Engineer: The target is holo-[acyl-carrier-protein] synthase from Vibrio cholerae serotype O1: MIVGLGTDIAEIERVEKALARSGENFARRILTDSELEQFHASKQQGRFLAKRFAAKEAASKALGTGIAQGVTFHDFTISHDKLGKPLLILSGQAAELASQLQVENIHLSISDERHYAMATVILERR

The starting nanobody, numbered sequentially: QVQLQESGGGLVQAGGSLRLSCAASGSSVTFIQTDWDRQAPGKQRELVATITLSGSTNYADSVKGRFTISRDNAKNTVYLQMNSLKPEDTAVYYCNAASGYIGGRRKHYWGQGTQVTVSS

Folding the sequences together gives this model.
């Protein structure tokens, strides 16, 4: 049973401009410590950050709050399985809300093109 | 590998008390919810008590005011204090816990159960 759906699209150029203005502080607002390690190793940092931003915005929308009401960007971590499929890890307030919705599975899909990154999140309960 | 182990069951007279423990061993895992269930012979398993990561609790009507669920985070252990026990409380008591959302899903863990017998 689907109990939440969220989607978000981010313009990569907007993210690159924000990164240029605010430096690593902008990335730290969005990324967890483990993600920041990957960000520093990325050859396309703006695209990396745009994808994570879109994924976390989509996840927060699926929860029904957006990035608000105690839900922060750091409540979300994106990892990957052996095949490179993105996986969403929840912590903090985001995990608490997902538990209240009785979420069992979280589905995350990320796409990007030359100018945009997009993410979709589905929250599934039994 | 995380394993849950219940302890503290046994035989007790009606009106007595027991404290059950549910201890987690193996990998360090943060649980977002831990439940105590019970199953009497010939009956369906029923939820007895719940404690969440935030400390919110919930109880079955049949045990409200008599049972208290609590958690010691330092020991990674959840307790069920059972007071004013009745013969109807006789059952196998199971703890079960859910992890946070690691790898895109909620993972569930179960213990093997501990017998509580309340004699009249």
């Amino acid at each position: 049973m689907i109990v939440g759906l969220g989607t978000d699209i981010a313009e990569i150029e907007r993210v690159e401009k924000a990164l240029a203005r605010s430096g690593e502080n902008f990335a730290r607002r969005i990324l967890t410590d483990s993600e920041l390690e990957q960000f520093h190793a990325s050859k396309q940092q703006g695209r990396f950050l745009a994808k994570r931003f879109a994924a976390k915005e989509a996840a927060s929308k699926a929860l029904g709050t957006g990035i608000a009401q105690g839900v922060t960007f750091h409540d979300f971590t994106i990892s990957h399985d052996k095949l490179g499929k993105p996986l969403l890890i929840l912590s903090g307030q985001a995990a608490e809300l997902a538990s209240q919705l009785q979420v069992e599975n979280i589905h995350l899909s990320i796409s990007d093109e030359r100018h945009y990154a997009m993410a979709t999140v589905i929250l599934e309960r039994r | 590998q995380v394993q849950l182990q219940e302890s503290g069951g046994g035989l007790v007279q009606a009106g007595g008390s027991l404290r059950l423990s549910c201890a987690a061993s193996g990998s360090s895992v943060t649980f977002i919810q831990t439940d105590w269930d019970r199953q009497a012979p010939g009956k369906q398993r029923e939820l007895v008590a719940t404690i969440t990561l935030s400390g919110s609790t919930n109880y079955a009507d049949s045990v409200k005011g008599r049972f208290t669920i609590s958690r010691d985070n330092a020991k990674n252990t959840v307790y069920l204090q059972m007071n004013s026990l009745k013969p109807e409380d006789t059952a196998v008591y199971y703890c079960n816990a859910a992890s946070g959302y690691i790898g895109g899903r909620r993972k569930h863990y179960w213990g093997q159960g501990t017998q509580v017998t309340v004699s009249s």

Analyst: All structures and effects on binding here are computed, not measured.

Engineer: What happens with S54R in the binder's CDR2, plus Y101E and G103F in CDR3?

Analyst: The modelled interaction gets much weaker, with no reliable pose. Originally, binder Ser54 hydrogen-bonds to target Glu96, and Gly103 only grazes the target. Binder Tyr101 nestles among target Leu90, Ala95, Ala98, Ser99, Val103 and Ile106. A charged glutamate probably suits that largely nonpolar pocket poorly, but the mutations can't be judged separately.

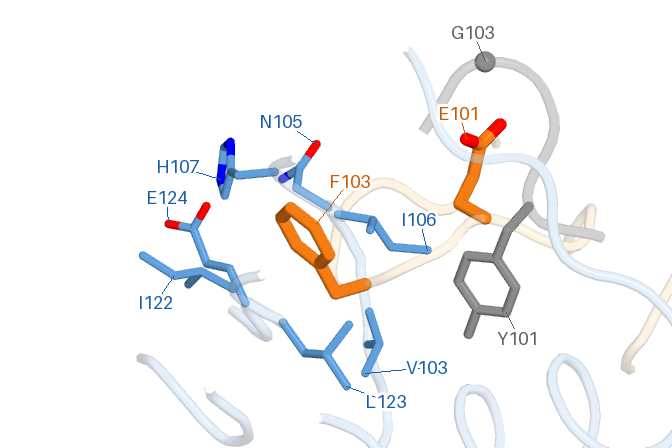
Y101E and G103F overlaid on the earlier pose near target Val103, Asn105 and Ile106, with old side chains gray, new ones orange and target residues blue. Here and below, any dashes link polar atoms that lie close in one sampled model; the text follows the consensus of the predictions, so the two can differ.

Engineer: And Y101L with G104Y, both in CDR3?

Analyst: Predicted binding is again far weaker, and the placement uncertain. Leucine lacks tyrosine's ring and hydroxyl, while binder Gly104 had paired its backbone with target Leu88 and Ile106, where a bulky ring may not fit. Either could be responsible.

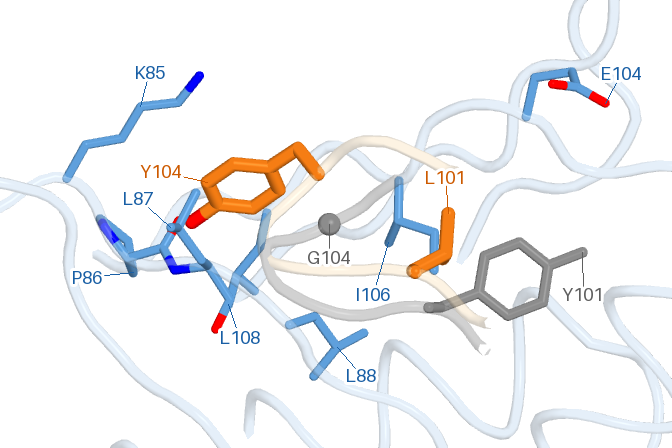
Y101L and G104Y overlaid on the earlier pose near target Leu87, Leu88 and Ile106.

Engineer: What about G104N alone?

Analyst: It weakens the modelled interaction. No dependable pose emerges, so I can only infer that a side chain disturbs glycine's close backbone pairing with the target strands.

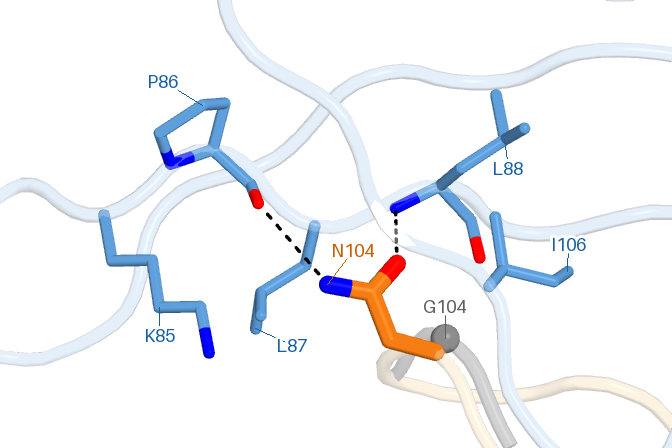
G104N beside target Leu87, Leu88 and Ile106.

Engineer: How does T52R in CDR2 fare with R106T in CDR3?

Analyst: The modelled interaction is much weaker. Binder Thr52 had only brushed target Glu96, while binder Arg106 lay against target Glu104, backbone bonded to backbone. Without a trustworthy pose, the contacts can't explain the loss, and we keep the starting design.

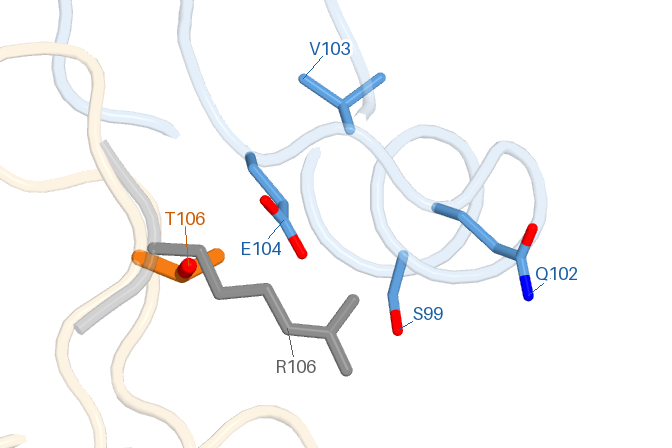
R106T near target Ser99, Val103 and Glu104.

Engineer: Suppose we combine S54Q in CDR2 and H108R in CDR3.

Analyst: The modelled interaction becomes much stronger, making this the best design so far. Binder Gln54 rests against target Glu96, with a backbone hydrogen bond. At binder position 108, histidine's hydrogen bond to target Glu104 becomes a salt bridge, and the arginine lies against target Arg126 despite their like charges.

Elsewhere, binder Gln33 gains contact with target Ser99 and Gln102, and binder Asp35 forms a salt bridge with Arg126. Better charge pairing plausibly helps, though neither mutation is isolated.

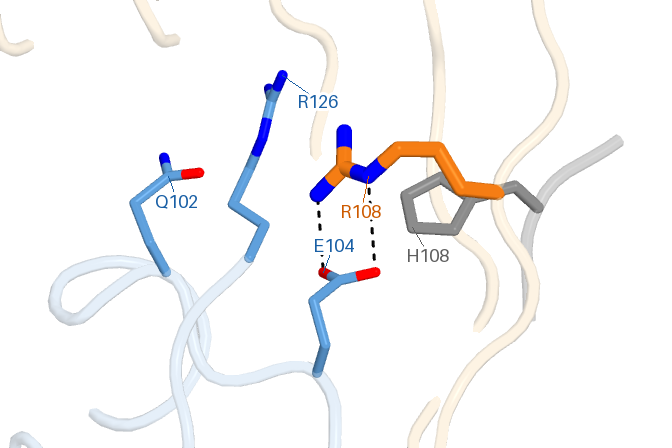
H108R with target Gln102, Glu104 and Arg126.

Engineer: What does R106A do on that background?

Analyst: Predicted binding is essentially unchanged, so it isn't adopted. Binder Arg106 had by now acquired a salt bridge with target Glu104 and hydrogen bonds to Ser99 and Val103. Alanine gives those up, and binder Gln33 loses its bond to target Gln102. Backbone pairing and packing with Glu104 survive, suggesting they matter more than the long side chain.

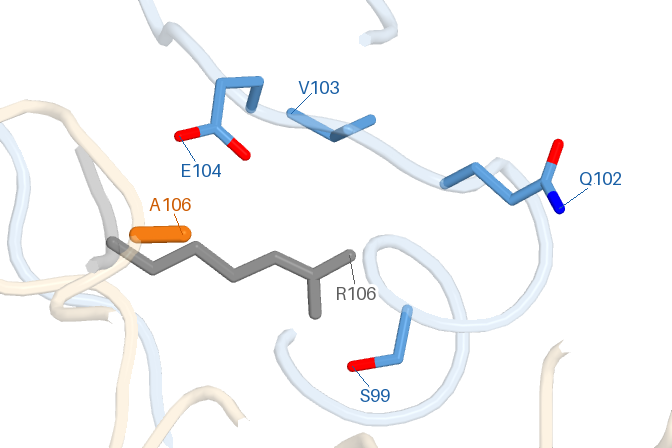
R106A near target Ser99, Val103 and Glu104.

Engineer: And S56N, in CDR2?

Analyst: That strengthens the modelled interaction and is carried forward. Like serine, binder Asn56 sits against target Gln100, but its longer amide also hydrogen-bonds to Glu96 on the same helix, a likely source of the gain.

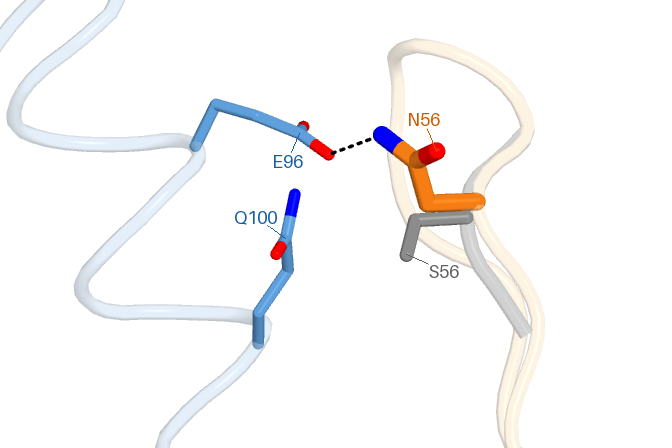
S56N beside target Glu96 and Gln100.

Engineer: What if Q54S reverts that CDR2 position, alongside A98N and R106A in CDR3?

Analyst: The modelled interaction grows stronger, and this becomes the best design so far. Binder Ser54 gives up glutamine's packing on target Glu96 and its bond to Gln93, but hydrogen-bonds to Glu96 through both backbone and side chain. Binder Asn98 bonds to target Ser99, where alanine made no lasting contact. Binder Ala106 sheds arginine's side-chain bonds but stays paired with target Glu104.

Nearby, binder Ile32 settles against target Ala95 and Ser99, and binder Gln33 reaches Ser99's backbone. Binder Gln33 and Thr50 lose their bonds to target Gln102, and binder Asn56 its bond to Glu96. The gain belongs to the combination.

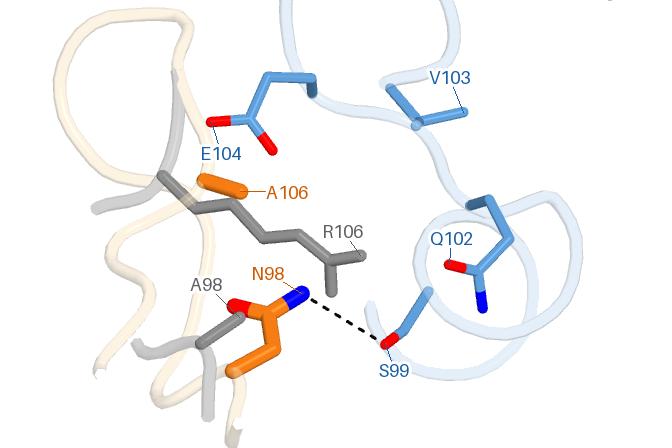
R106A and A98N near target Ser99, Gln102 and Glu104.

Engineer: How about D35H in CDR1 with I102Y in CDR3?

Analyst: This mutant's predicted binding is weaker. Binder Asp35 had a hydrogen bond to target Gln102 and a salt bridge with Arg126; histidine merely skims Gln102. Binder Asp37 also loses its bridge to Arg126, and binder Gln33 trades bonds with target Ser99 and Gln100 for Gln102. Binder position 102 hardly meets the target with either side chain, so the lost negative charge is the likelier cause, though unproven.

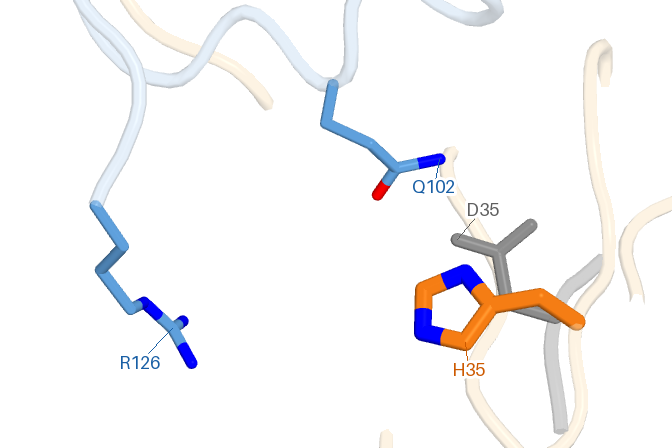
D35H beside target Gln102 and Arg126.

Engineer: What comes of T57I in CDR2?

Analyst: The modelled interaction holds about level. Neither side chain makes sustained contact with the target, and threonine stays.

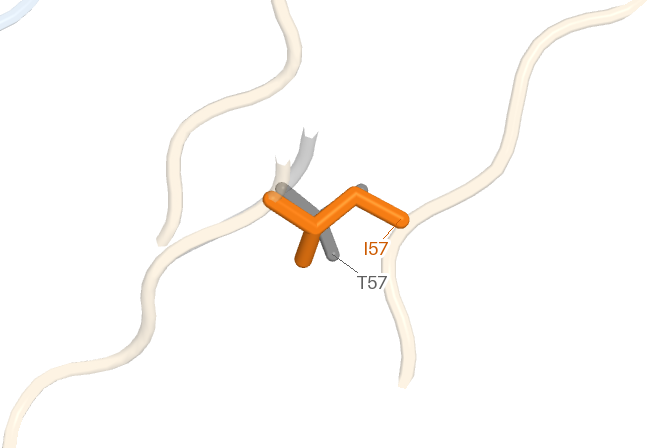
T57I, with no target residue close enough to draw.

Engineer: And G104M in CDR3?

Analyst: It leaves the modelled interaction much weaker. Methionine touches target Leu87, Leu88, Ile106, His107 and Leu108, but of glycine's backbone bonds it keeps Ile106 and loses Leu88. Binder Arg108 also slips off target Arg126. Together with the asparagine mutant, this suggests that added packing can't replace glycine's close fit.

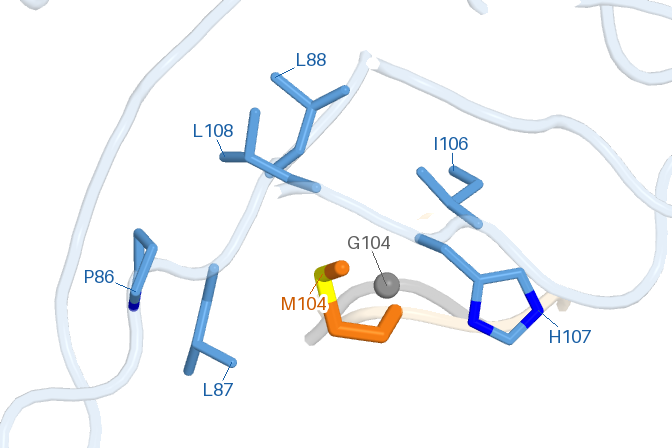
G104M among target Leu87, Leu88, Ile106 and Leu108.

Engineer: What does Y101F do in CDR3?

Analyst: Predicted binding weakens sharply. Phenylalanine keeps the backbone bond to target Leu90 and most of the packing, but loses the hydrogen bonds to the backbone of target Ala98, Ser99 and Val103. Only the hydroxyl is removed, so it appears to anchor the ring in this pocket.

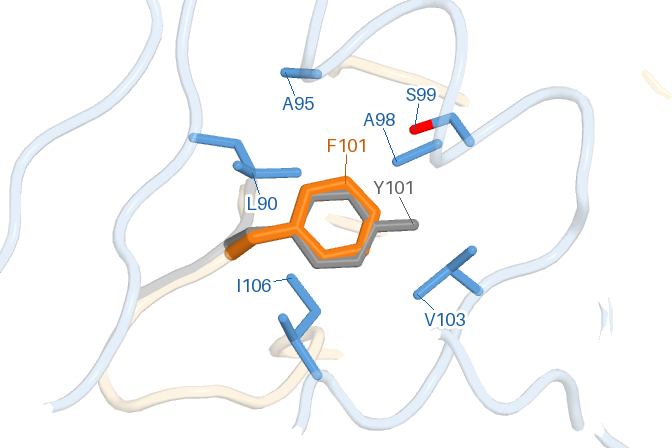
Y101F among target Leu90, Ala95, Ala98, Ser99, Val103 and Ile106.

Engineer: How does T52Y in CDR2 compare?

Analyst: The modelled interaction gets far weaker. In the best design so far, binder Thr52 hydrogen-bonds to target Glu96 and leans on Gln100. Tyrosine keeps only the latter contact, and binder Gln33 loses its bonds to target Ser99 and Gln100. The ring probably crowds this polar network.

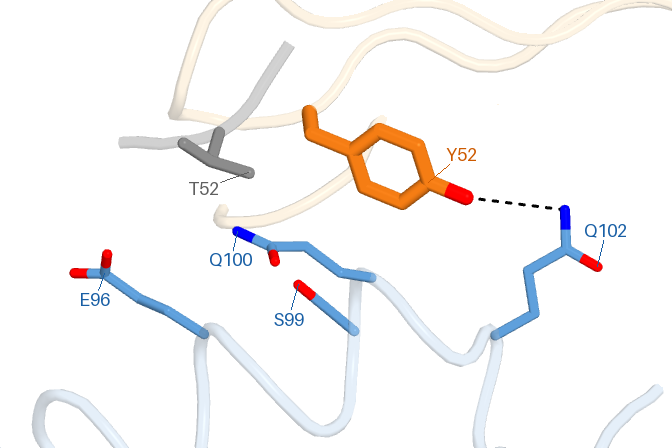
T52Y near target Glu96, Ser99 and Gln100.

Engineer: What if A106R restores the CDR3 arginine?

Analyst: A much weaker modelled interaction results. Arginine keeps the backbone pairing and adds a salt bridge with target Glu104, but binder Asp35 loses target Gln102 and Arg126, and binder Gln33 loses Ser99's backbone. Since the two residues were about equal earlier, the cost seems to depend on the surroundings, perhaps including binder Asn98.

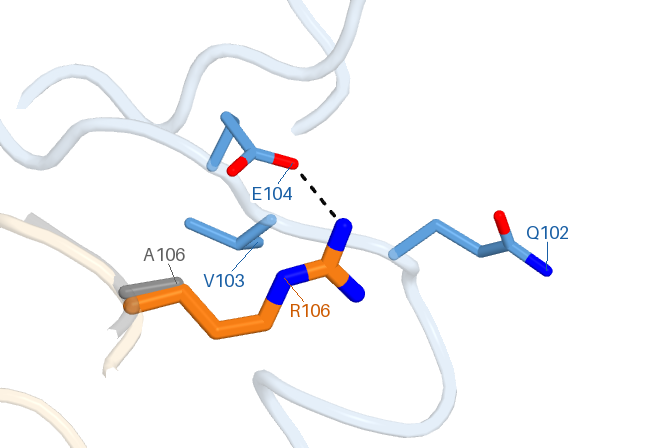
A106R near target Gln102, Val103 and Glu104.

Engineer: And Q33L in CDR1 with N56I in CDR2?

Analyst: The modelled interaction weakens. Leucine still touches target Ser99 but can't make glutamine's hydrogen bonds to Ser99 and Gln100. Binder position 56 makes only glancing contact before and after. Binder Ser54 also loses its backbone bond to target Glu96, and binder Asn98 its bond to Ser99. Lost polar contacts are a plausible cause, though the mutations aren't separated.

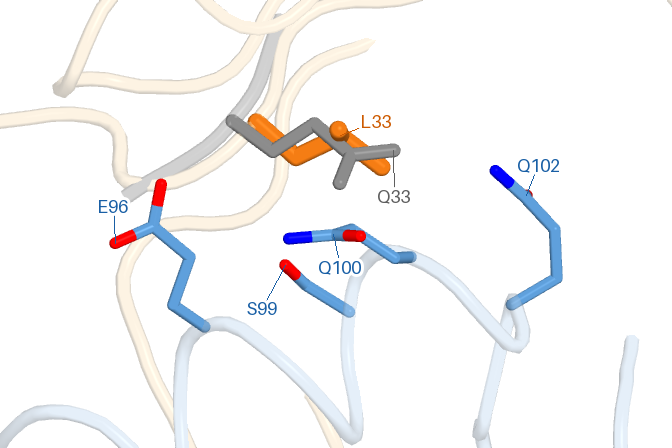
Q33L near target Ser99, Gln100 and Gln102.

Engineer: Which design is best overall?

Analyst: The one carrying S56N, A98N, R106A and H108R, with a confidently modelled interface and much stronger predicted binding than the start: QVQLQESGGGLVQAGGSLRLSCAASGSSVTFIQTDWDRQAPGKQRELVATITLSGNTNYADSVKGRFTISRDNAKNTVYLQMNSLKPEDTAVYYCNANSGYIGGRAKRYWGQGTQVTVSS

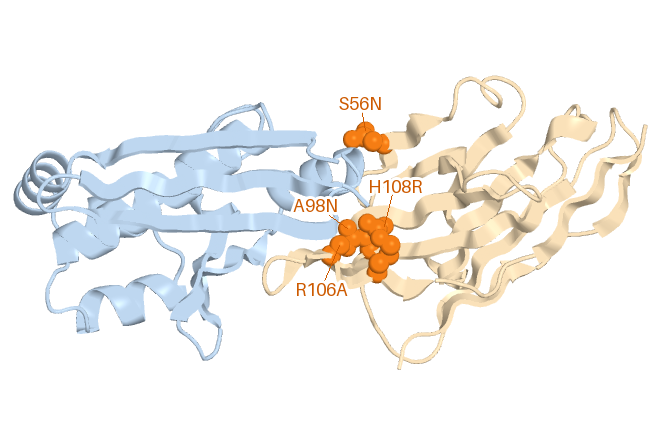
The final complex, target pale blue and binder pale orange, with side chains that differ from the start as orange spheres.

Engineer: So what does this target want from a binder?

Analyst: The predictions favor a CDR3 with Tyr101, hydroxyl included, in the pocket and Gly104 paired with the target's strands. They favor a small Ala106 and a positive Arg108 at target Glu104, with acidic Asp35 and Asp37 facing target Arg126. Along the target helix from Glu96 to Gln100, they favor hydrogen-bonding binder residues: Gln33, Thr52, Ser54 and Asn98, with Ile32 supplying packing.

They disfavor side chains at binder position 104, bulk at 52, arginine at 106 in the final setting and, less certainly, losing the amide at 33 or the charge at 35. Added contacts seem not to pay when they displace backbone hydrogen bonds or the neighboring polar network.